Biochemist: The target is a VWA domain-containing protein from Treponema, possibly just one domain of it: MTKVLVVIDNSGSMFCLSKSDILESICRSIYLHEDIEADYYRWDTSITRIDYQNEELIKDVKGTANLGALVDFIEQQVVGNIILLTDGYIDGDKTDLNRILKENKEIKVRLVGVGADWNSVVSSQLFPPSFIAENKTWYIFNTLELDAALDSFLEV

The starting binder is a nanobody: QVQLVESGGGLVQAGGSLRLSCAASGFIFSGNNMAWYRQAPGKEREWVAAIHNGDGYSRYADSVKGRFTISRDNAKNTVYLQMNSLKPEDTAVYYCNVLLEQPDGILKNYWGQGTQVTVSA

Structure prediction before any mutation:
Amino acid sequence: MTKVLVVIDNSGSMFCLSKSDILESICRSIYLHEDIEADYYRWDTSITRIDYQNEELIKDVKGTANLGALVDFIEQQVVGNIILLTDGYIDGDKTDLNRILKENKEIKVRLVGVGADWNSVVSSQLFPPSFIAENKTWYIFNTLELDAALDSFLEV
Amino acid sequence: QVQLVESGGGLVQAGGSLRLSCAASGFIFSGNNMAWYRQAPGKEREWVAAIHNGDGYSRYADSVKGRFTISRDNAKNTVYLQMNSLKPEDTAVYYCNVLLEQPDGILKNYWGQGTQVTVSA
């Protein structure tokens, strides 16, 4: 079984019925995957562990997803396969995120874009071009590419 | 009540060694990853090393790789940082850290009081 951490953007832009349906579909596919064991978290001003089967994926919507909280979470993962479910509208100081992904090759983050309007250029907004060209700790996938994102944890 | 108490800091000459300890209480120690951070005067706190709760895997900042070793003793609820080949730039207050799930599910950082490490040239 491959352990995966599912981090769900719970910011205001994620509050939309179509995104809720997409999130549920994605999380159900992960939950039923025979080779993956997942833990689920909401991400807004903090990181909150949730029980996927008994809790709503988007709850008590708070205005922004705090990059500092995400960085703290990632720093505490000694080894980790992270799926980040977000519409890609991420604000804040990106310096620490850039640093920890560059320094920690054992951490793999796969962003899966959520919603028809998701920000497909989020990587170029978060990171300099040299980081994107050199770093294999961060990849983005559209909503329909979930299986490819999951496979990237099983083979590598 | 969660408590993290660091010890083992002190003054040492460059090239020397120190071993830091962090005694933990108030949570299930064996179920949680543990980490060391440090903060030099006038700088932001920075991550140094982390150790996994279950598979014995550890991870290090590039600046300390090969010189520092994190370890844990679950029977004693203690995490250690063995610091070898110390350099003046290692001078800092060293903090023990855990990120714990609260009863409401929110993850919260807990810090010890810190222990001073001073490396003289």

How does it sit?

Structural biologist: It has no reliable pose. All structures and outcomes here are computed predictions, not measurements. Numbering is sequential along each chain, not an antibody scheme. Substitutions are always the binder's, and the residues they contact are the target's.

Biochemist: What does p.Leu99Thr do in CDR3?

Structural biologist: Leu99 has no dependable contacts to begin with. The variant ranks lower and still finds no settled pose.

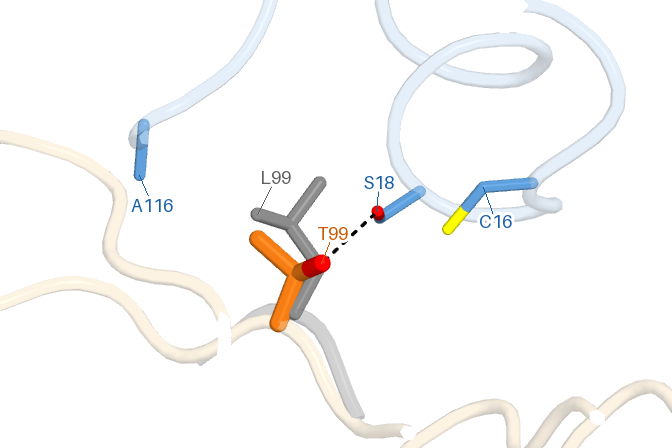
The p.Leu99Thr site near target Cys16, Ser18 and Ala116, with the old binder overlaid on the new pose; old side chains are gray, new ones orange and target residues blue. Throughout, dashed lines are the polar contacts of just the one model drawn; the discussion ignores those that don't recur across predictions.

Biochemist: And p.Ile51Leu in CDR2 with p.Asp104Tyr in CDR3?

Structural biologist: Neither original residue has a known partner. Predicted binding is weaker, with placement still uncertain.

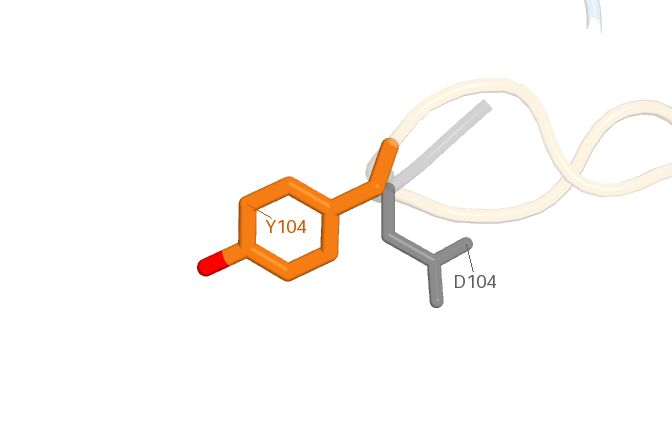
The p.Asp104Tyr site, with no target residue close enough to draw.

Biochemist: What about p.Leu99Ser with p.Asp104Gln?

Structural biologist: From the same unplaced start, this comes out behind in the prediction. No pose emerges to explain why.

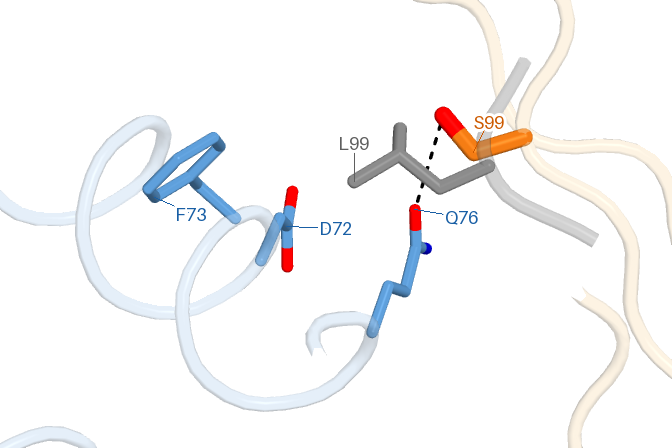
The p.Leu99Ser site with target Asp72, Phe73 and Gln76.

Biochemist: Next are p.Ala35Gln in CDR1 and p.Ile106Trp in CDR3.

Structural biologist: These positions also lack defined contacts. The pair ranks lower, and docking remains unresolved.

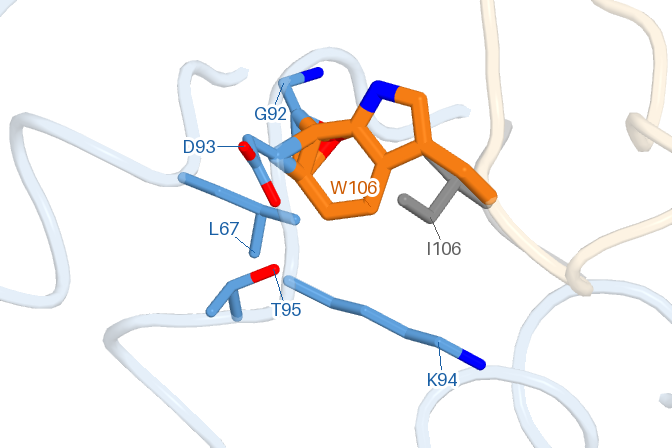
The p.Ile106Trp site near target Leu67, Asp93 and Lys94, with the old binder overlaid on the new pose.

Biochemist: How does p.Tyr57Gln fare in CDR2?

Structural biologist: Tyr57 has no established partner. Predicted binding is far stronger, making this the current lead. The nanobody now docks, with Gln57 grazing Val78 and Val79 in a target loop. Such light contact hardly explains the gain; perhaps removing the bulky ring lets the surfaces meet.

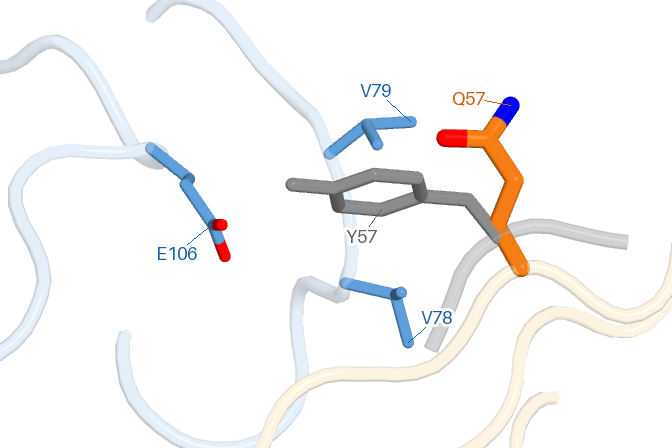
The p.Tyr57Gln site with target Val78, Val79 and Glu106.

Biochemist: What about its neighbors, with p.Ser58Ala and p.Arg59Ala?

Structural biologist: Ser58 brushes Val78. Arg59 hydrogen-bonds to Asn104 and the backbone of Glu75 and Gln77, and lies against Val78, Asn104 and Ile107. The pair ranks higher and becomes the current lead.

Ala58 still brushes Val78, while Ala59 rests on Asn104 alone. Binder Asn33 gains a hydrogen bond to the Gln77 backbone, and binder Asp62 and Lys65 gain bonds to Glu103. Binder Trp47 loses its bond to Glu75, and binder Glu44 leaves the like-charged Asp96. Smaller side chains may allow better seating, though this round cannot separate the two.

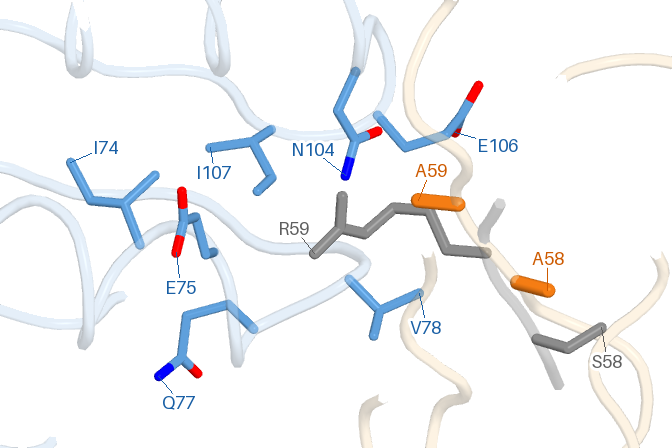
The p.Ser58Ala and p.Arg59Ala sites with target Glu75, Gln77, Val78 and Asn104.

Biochemist: And p.Asp104Ser on that background?

Structural biologist: Asp104 only skims Thr48, on a target strand. Predicted binding is weaker. Serine skims it too, so the contacts leave this unexplained.

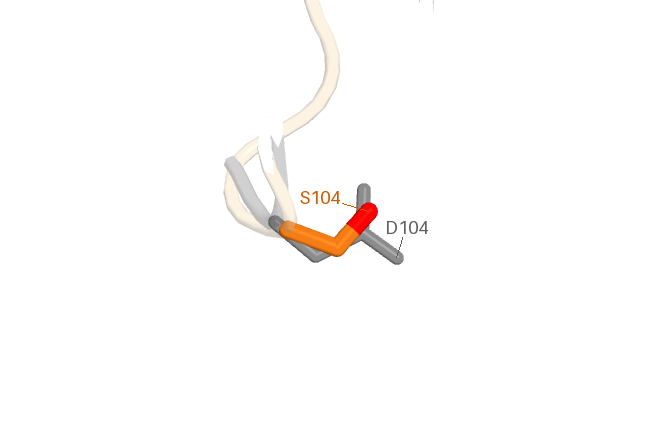
The p.Asp104Ser site, with no target residue close enough to draw.

Biochemist: What happens with p.Glu101Asp and p.Ile106Ser in CDR3?

Structural biologist: Glu101 lies against Arg49 and forms a salt bridge with it, while Ile106 rests on Thr48. The variant falls far behind in the prediction and loses its defined pose. Aspartate keeps the charge but may lack the reach, and serine offers less packing surface. Either could be responsible.

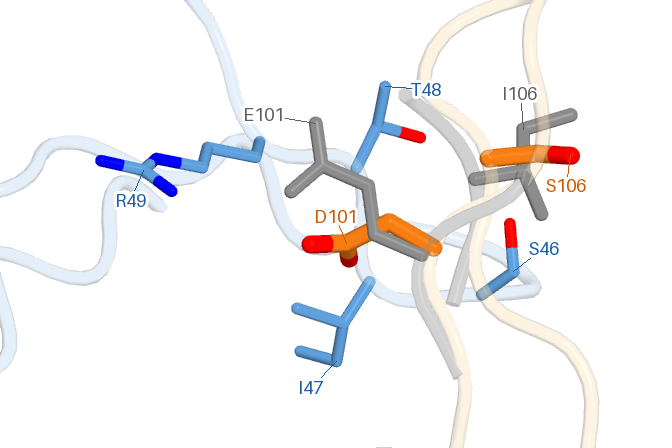
The p.Glu101Asp and p.Ile106Ser sites, overlaid on the earlier pose, with target Ser46, Ile47, Thr48 and Arg49.

Biochemist: How about p.Gln57Val with p.Leu99Lys?

Structural biologist: In the current lead, Gln57 leans on Val79, and Leu99 on Gln76 in a target helix. This ranks far lower, with no trustworthy pose. Burying lysine's charge against the helix could be costly, but valine arrives with it.

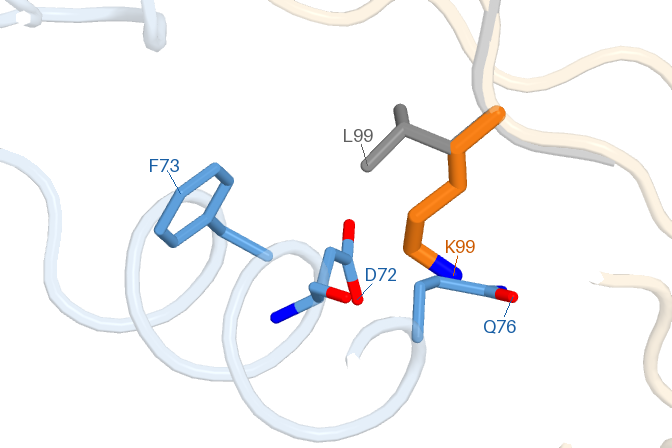
The p.Leu99Lys site, overlaid on the earlier pose, with target Asp72, Phe73 and Gln76.

Biochemist: And p.His52Phe with p.Ala58Leu in CDR2?

Structural biologist: His52 sits against Val78, which Ala58 just reaches. Predicted binding is much weaker, and the placement becomes uncertain. Both replacements are larger and may crowd that loop.

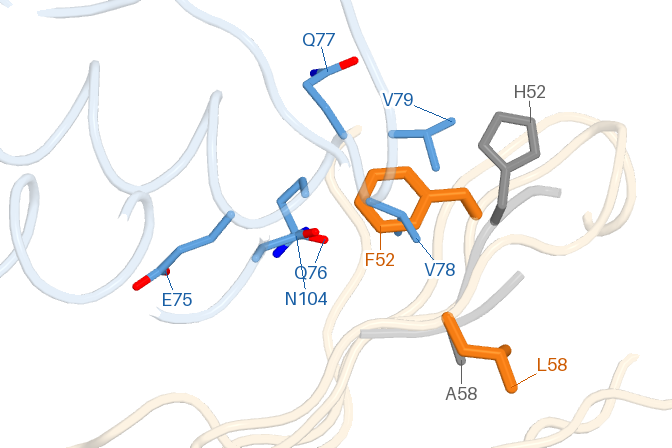
The p.His52Phe and p.Ala58Leu sites, overlaid on the earlier pose, with target Gln77, Val78 and Val79.

Biochemist: What if p.Gln57Val comes with p.Asn109Phe in CDR3?

Structural biologist: Gln57 contacts Val79, and Asn109 hydrogen-bonds to Asp72. The variant ranks about level, so the current lead stays. Val57 keeps the Val79 contact, while Phe109 trades the hydrogen bond for packing against Asp72 and Gln76. Valine seems tolerable, which points toward Lys99 as the earlier problem.

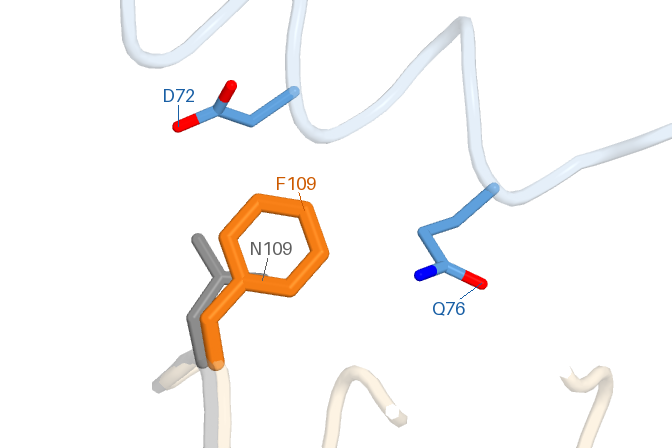
The p.Asn109Phe site with target Asp72 and Gln76.

Biochemist: What do p.Ala50Leu in CDR2 and p.Asn97Arg in CDR3 do?

Structural biologist: Ala50 lightly touches Glu75 and Val78, and Asn97 hydrogen-bonds to Gln76. The pair comes out far behind in the prediction, without a settled pose. Added bulk against the helix or loss of that bond could account for it.

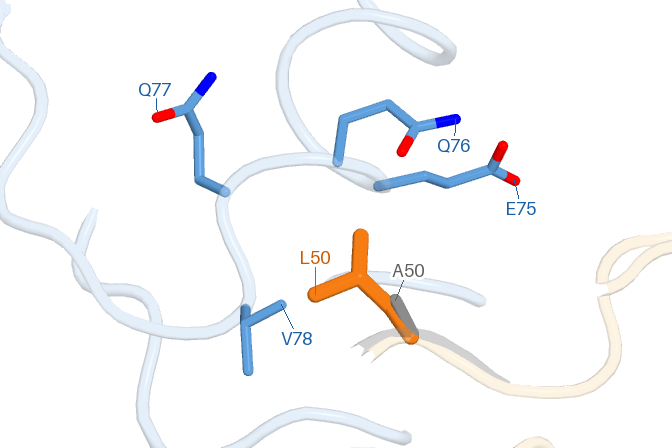
The p.Ala50Leu site, overlaid on the earlier pose, with target Glu75, Gln76, Gln77 and Val78.

Biochemist: And p.Ala35Phe with p.Glu101Ala?

Structural biologist: Ala35 grazes Gln76, and Glu101 pairs with Arg49. Predicted binding is far weaker, and docking is no longer reliable. Alanine cannot form the salt bridge, and phenylalanine may crowd the helix; their shares are unknown.

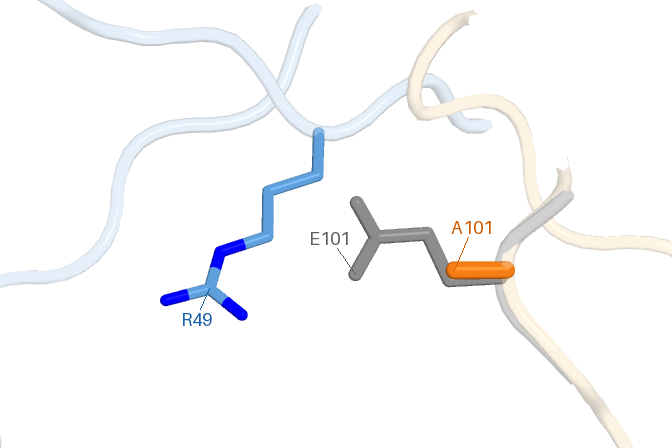
The p.Glu101Ala site, overlaid on the earlier pose, with target Arg49.

Biochemist: What does p.His52Phe do alone?

Structural biologist: It replaces the histidine resting on Val78. The design ranks much lower and has no clear pose, so this substitution is damaging even without Leu58. A greasier ring might seem suited to valine, but histidine's smaller size or polarity apparently matters.

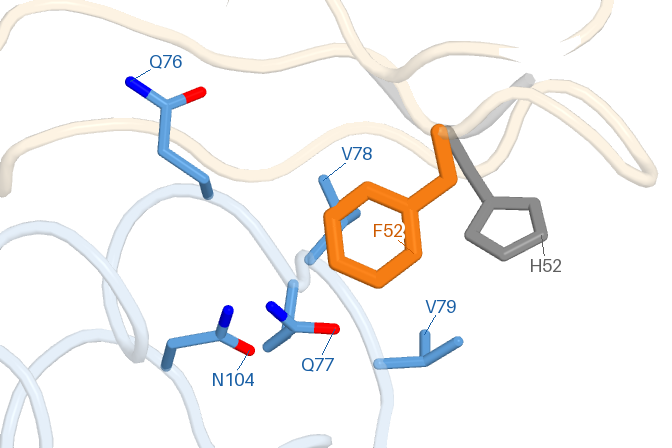
The p.His52Phe site, overlaid on the earlier pose, with target Gln76, Val78 and Val79.

Biochemist: And p.Glu101Trp alone?

Structural biologist: That removes the glutamate bridging to Arg49. The variant lands far behind in the prediction, with its position unresolved. Alongside the aspartate and alanine variants, this suggests Arg49 needs both glutamate's charge and its length.

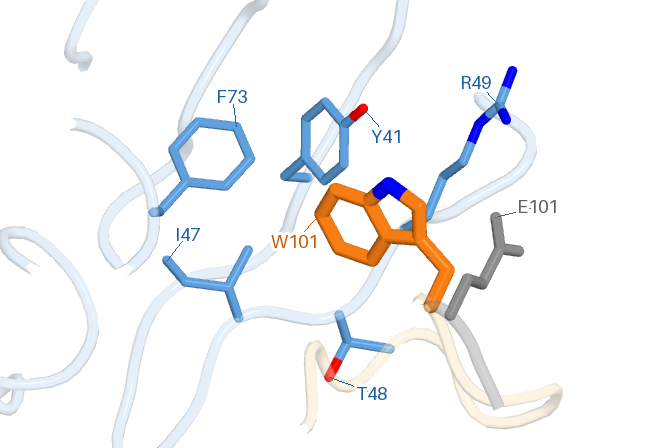
The p.Glu101Trp site, overlaid on the earlier pose, with target Tyr41, Arg49 and Phe73.

Biochemist: How do p.Ile106Glu and p.Asn109Pro fare?

Structural biologist: Ile106 lies on Thr48, and Asn109 bonds to Asp72. Predicted binding is stronger, and this becomes the current lead. Binder Glu106 packs against Ser46 and hydrogen-bonds to it, while Pro109 makes no lasting contact. Binder Trp47 regains its bond to the Glu75 backbone, binder Asn33 loses its bond to Gln77, and binder Glu44 again nears Asp96. Glutamate may suit the polar serine, and proline may stiffen CDR3, but neither is tested alone.

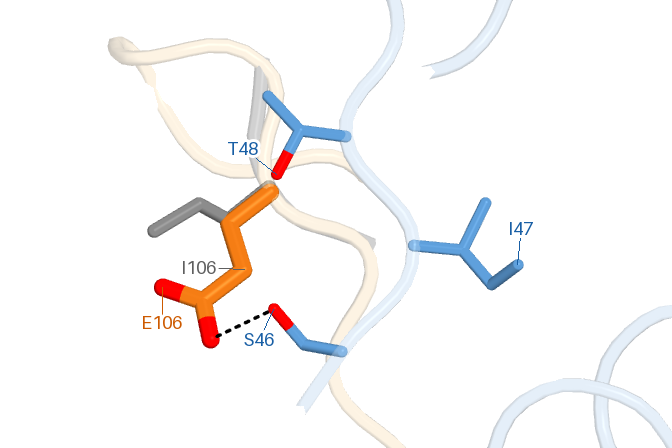
The p.Ile106Glu site with target Ser46, Ile47 and Thr48.

Biochemist: What about p.Ala59Arg, restoring the original residue?

Structural biologist: Ala59 now only brushes Val78 and Asn104. The reversal ranks far lower. Arg59 hydrogen-bonds to the backbone of Ile74, Glu75 and Gln77, and binder Lys65 gains a salt bridge to the target's Glu106. Binder Glu44 also moves away from Asp96. However, binder Trp47 loses its packing on Ile100, and Gln57 comes off Val79. The long side chain probably shifts the binder, costing more in fit than its bonds repay.

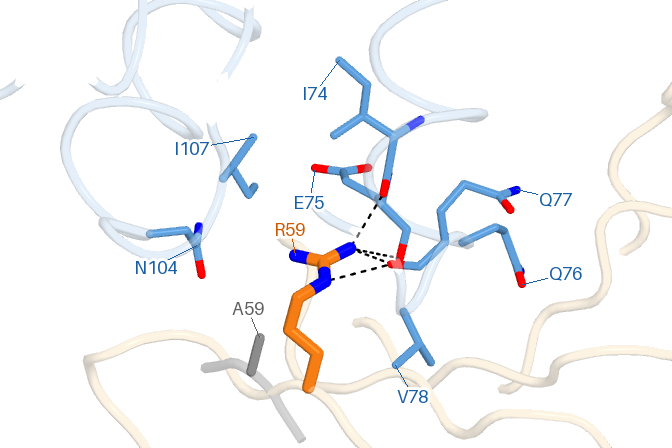
The p.Ala59Arg site with target Ile74, Glu75, Gln77 and Val78.

Biochemist: Which design is best overall?

Structural biologist: The one carrying p.Tyr57Gln, p.Ser58Ala, p.Arg59Ala, p.Ile106Glu and p.Asn109Pro. It ranks far above the start and has a confidently predicted interface: QVQLVESGGGLVQAGGSLRLSCAASGFIFSGNNMAWYRQAPGKEREWVAAIHNGDGQAAYADSVKGRFTISRDNAKNTVYLQMNSLKPEDTAVYYCNVLLEQPDGELKPYWGQGTQVTVSA

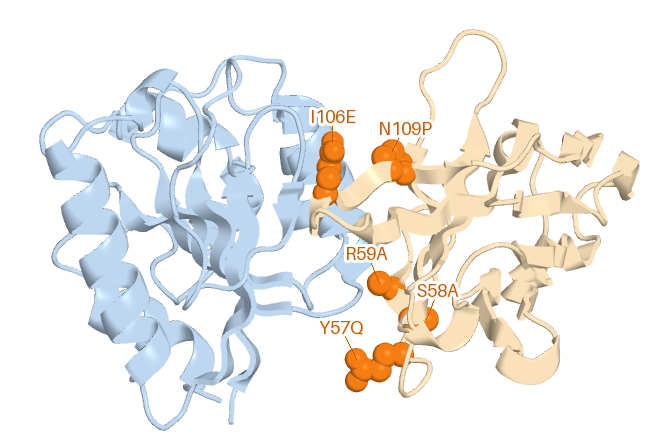
The final complex, with the target pale blue, the binder pale orange and side chains that differ from the start as orange spheres.

Biochemist: So what does this target want from a binder?

Structural biologist: The predictions favor a CDR3 that runs along the target's strand, with binder Leu107 and Gly105 making backbone hydrogen bonds to Ile47 and Arg49. Leu107 also packs against Tyr41, Ile47 and Phe73. Binder Glu101 supplies a long acidic side chain for Arg49, and binder Glu106 a polar partner for Ser46.

On the target's helix, binder Leu99 covers Phe73 and Gln76, Asn33 and Asn97 hydrogen-bond to Gln76, and framework Tyr37 and Trp47 hold Glu75. Trp47 also reaches Ile100, and Lys65 bonds to the Glu103 backbone. Several of these positions are never varied, so their roles rest on the modelled structure.

Around target Val78 and Val79, the predictions favor histidine at binder position 52, a modest side chain such as glutamine or valine at 57, and alanine at 59. They disfavor Phe52, Tyr57, Arg59 and replacing Glu101. With less certainty, they argue against charge at 99 and bulk at 35, 50 or 58. Close fit appears to count for more here than extra hydrogen bonds.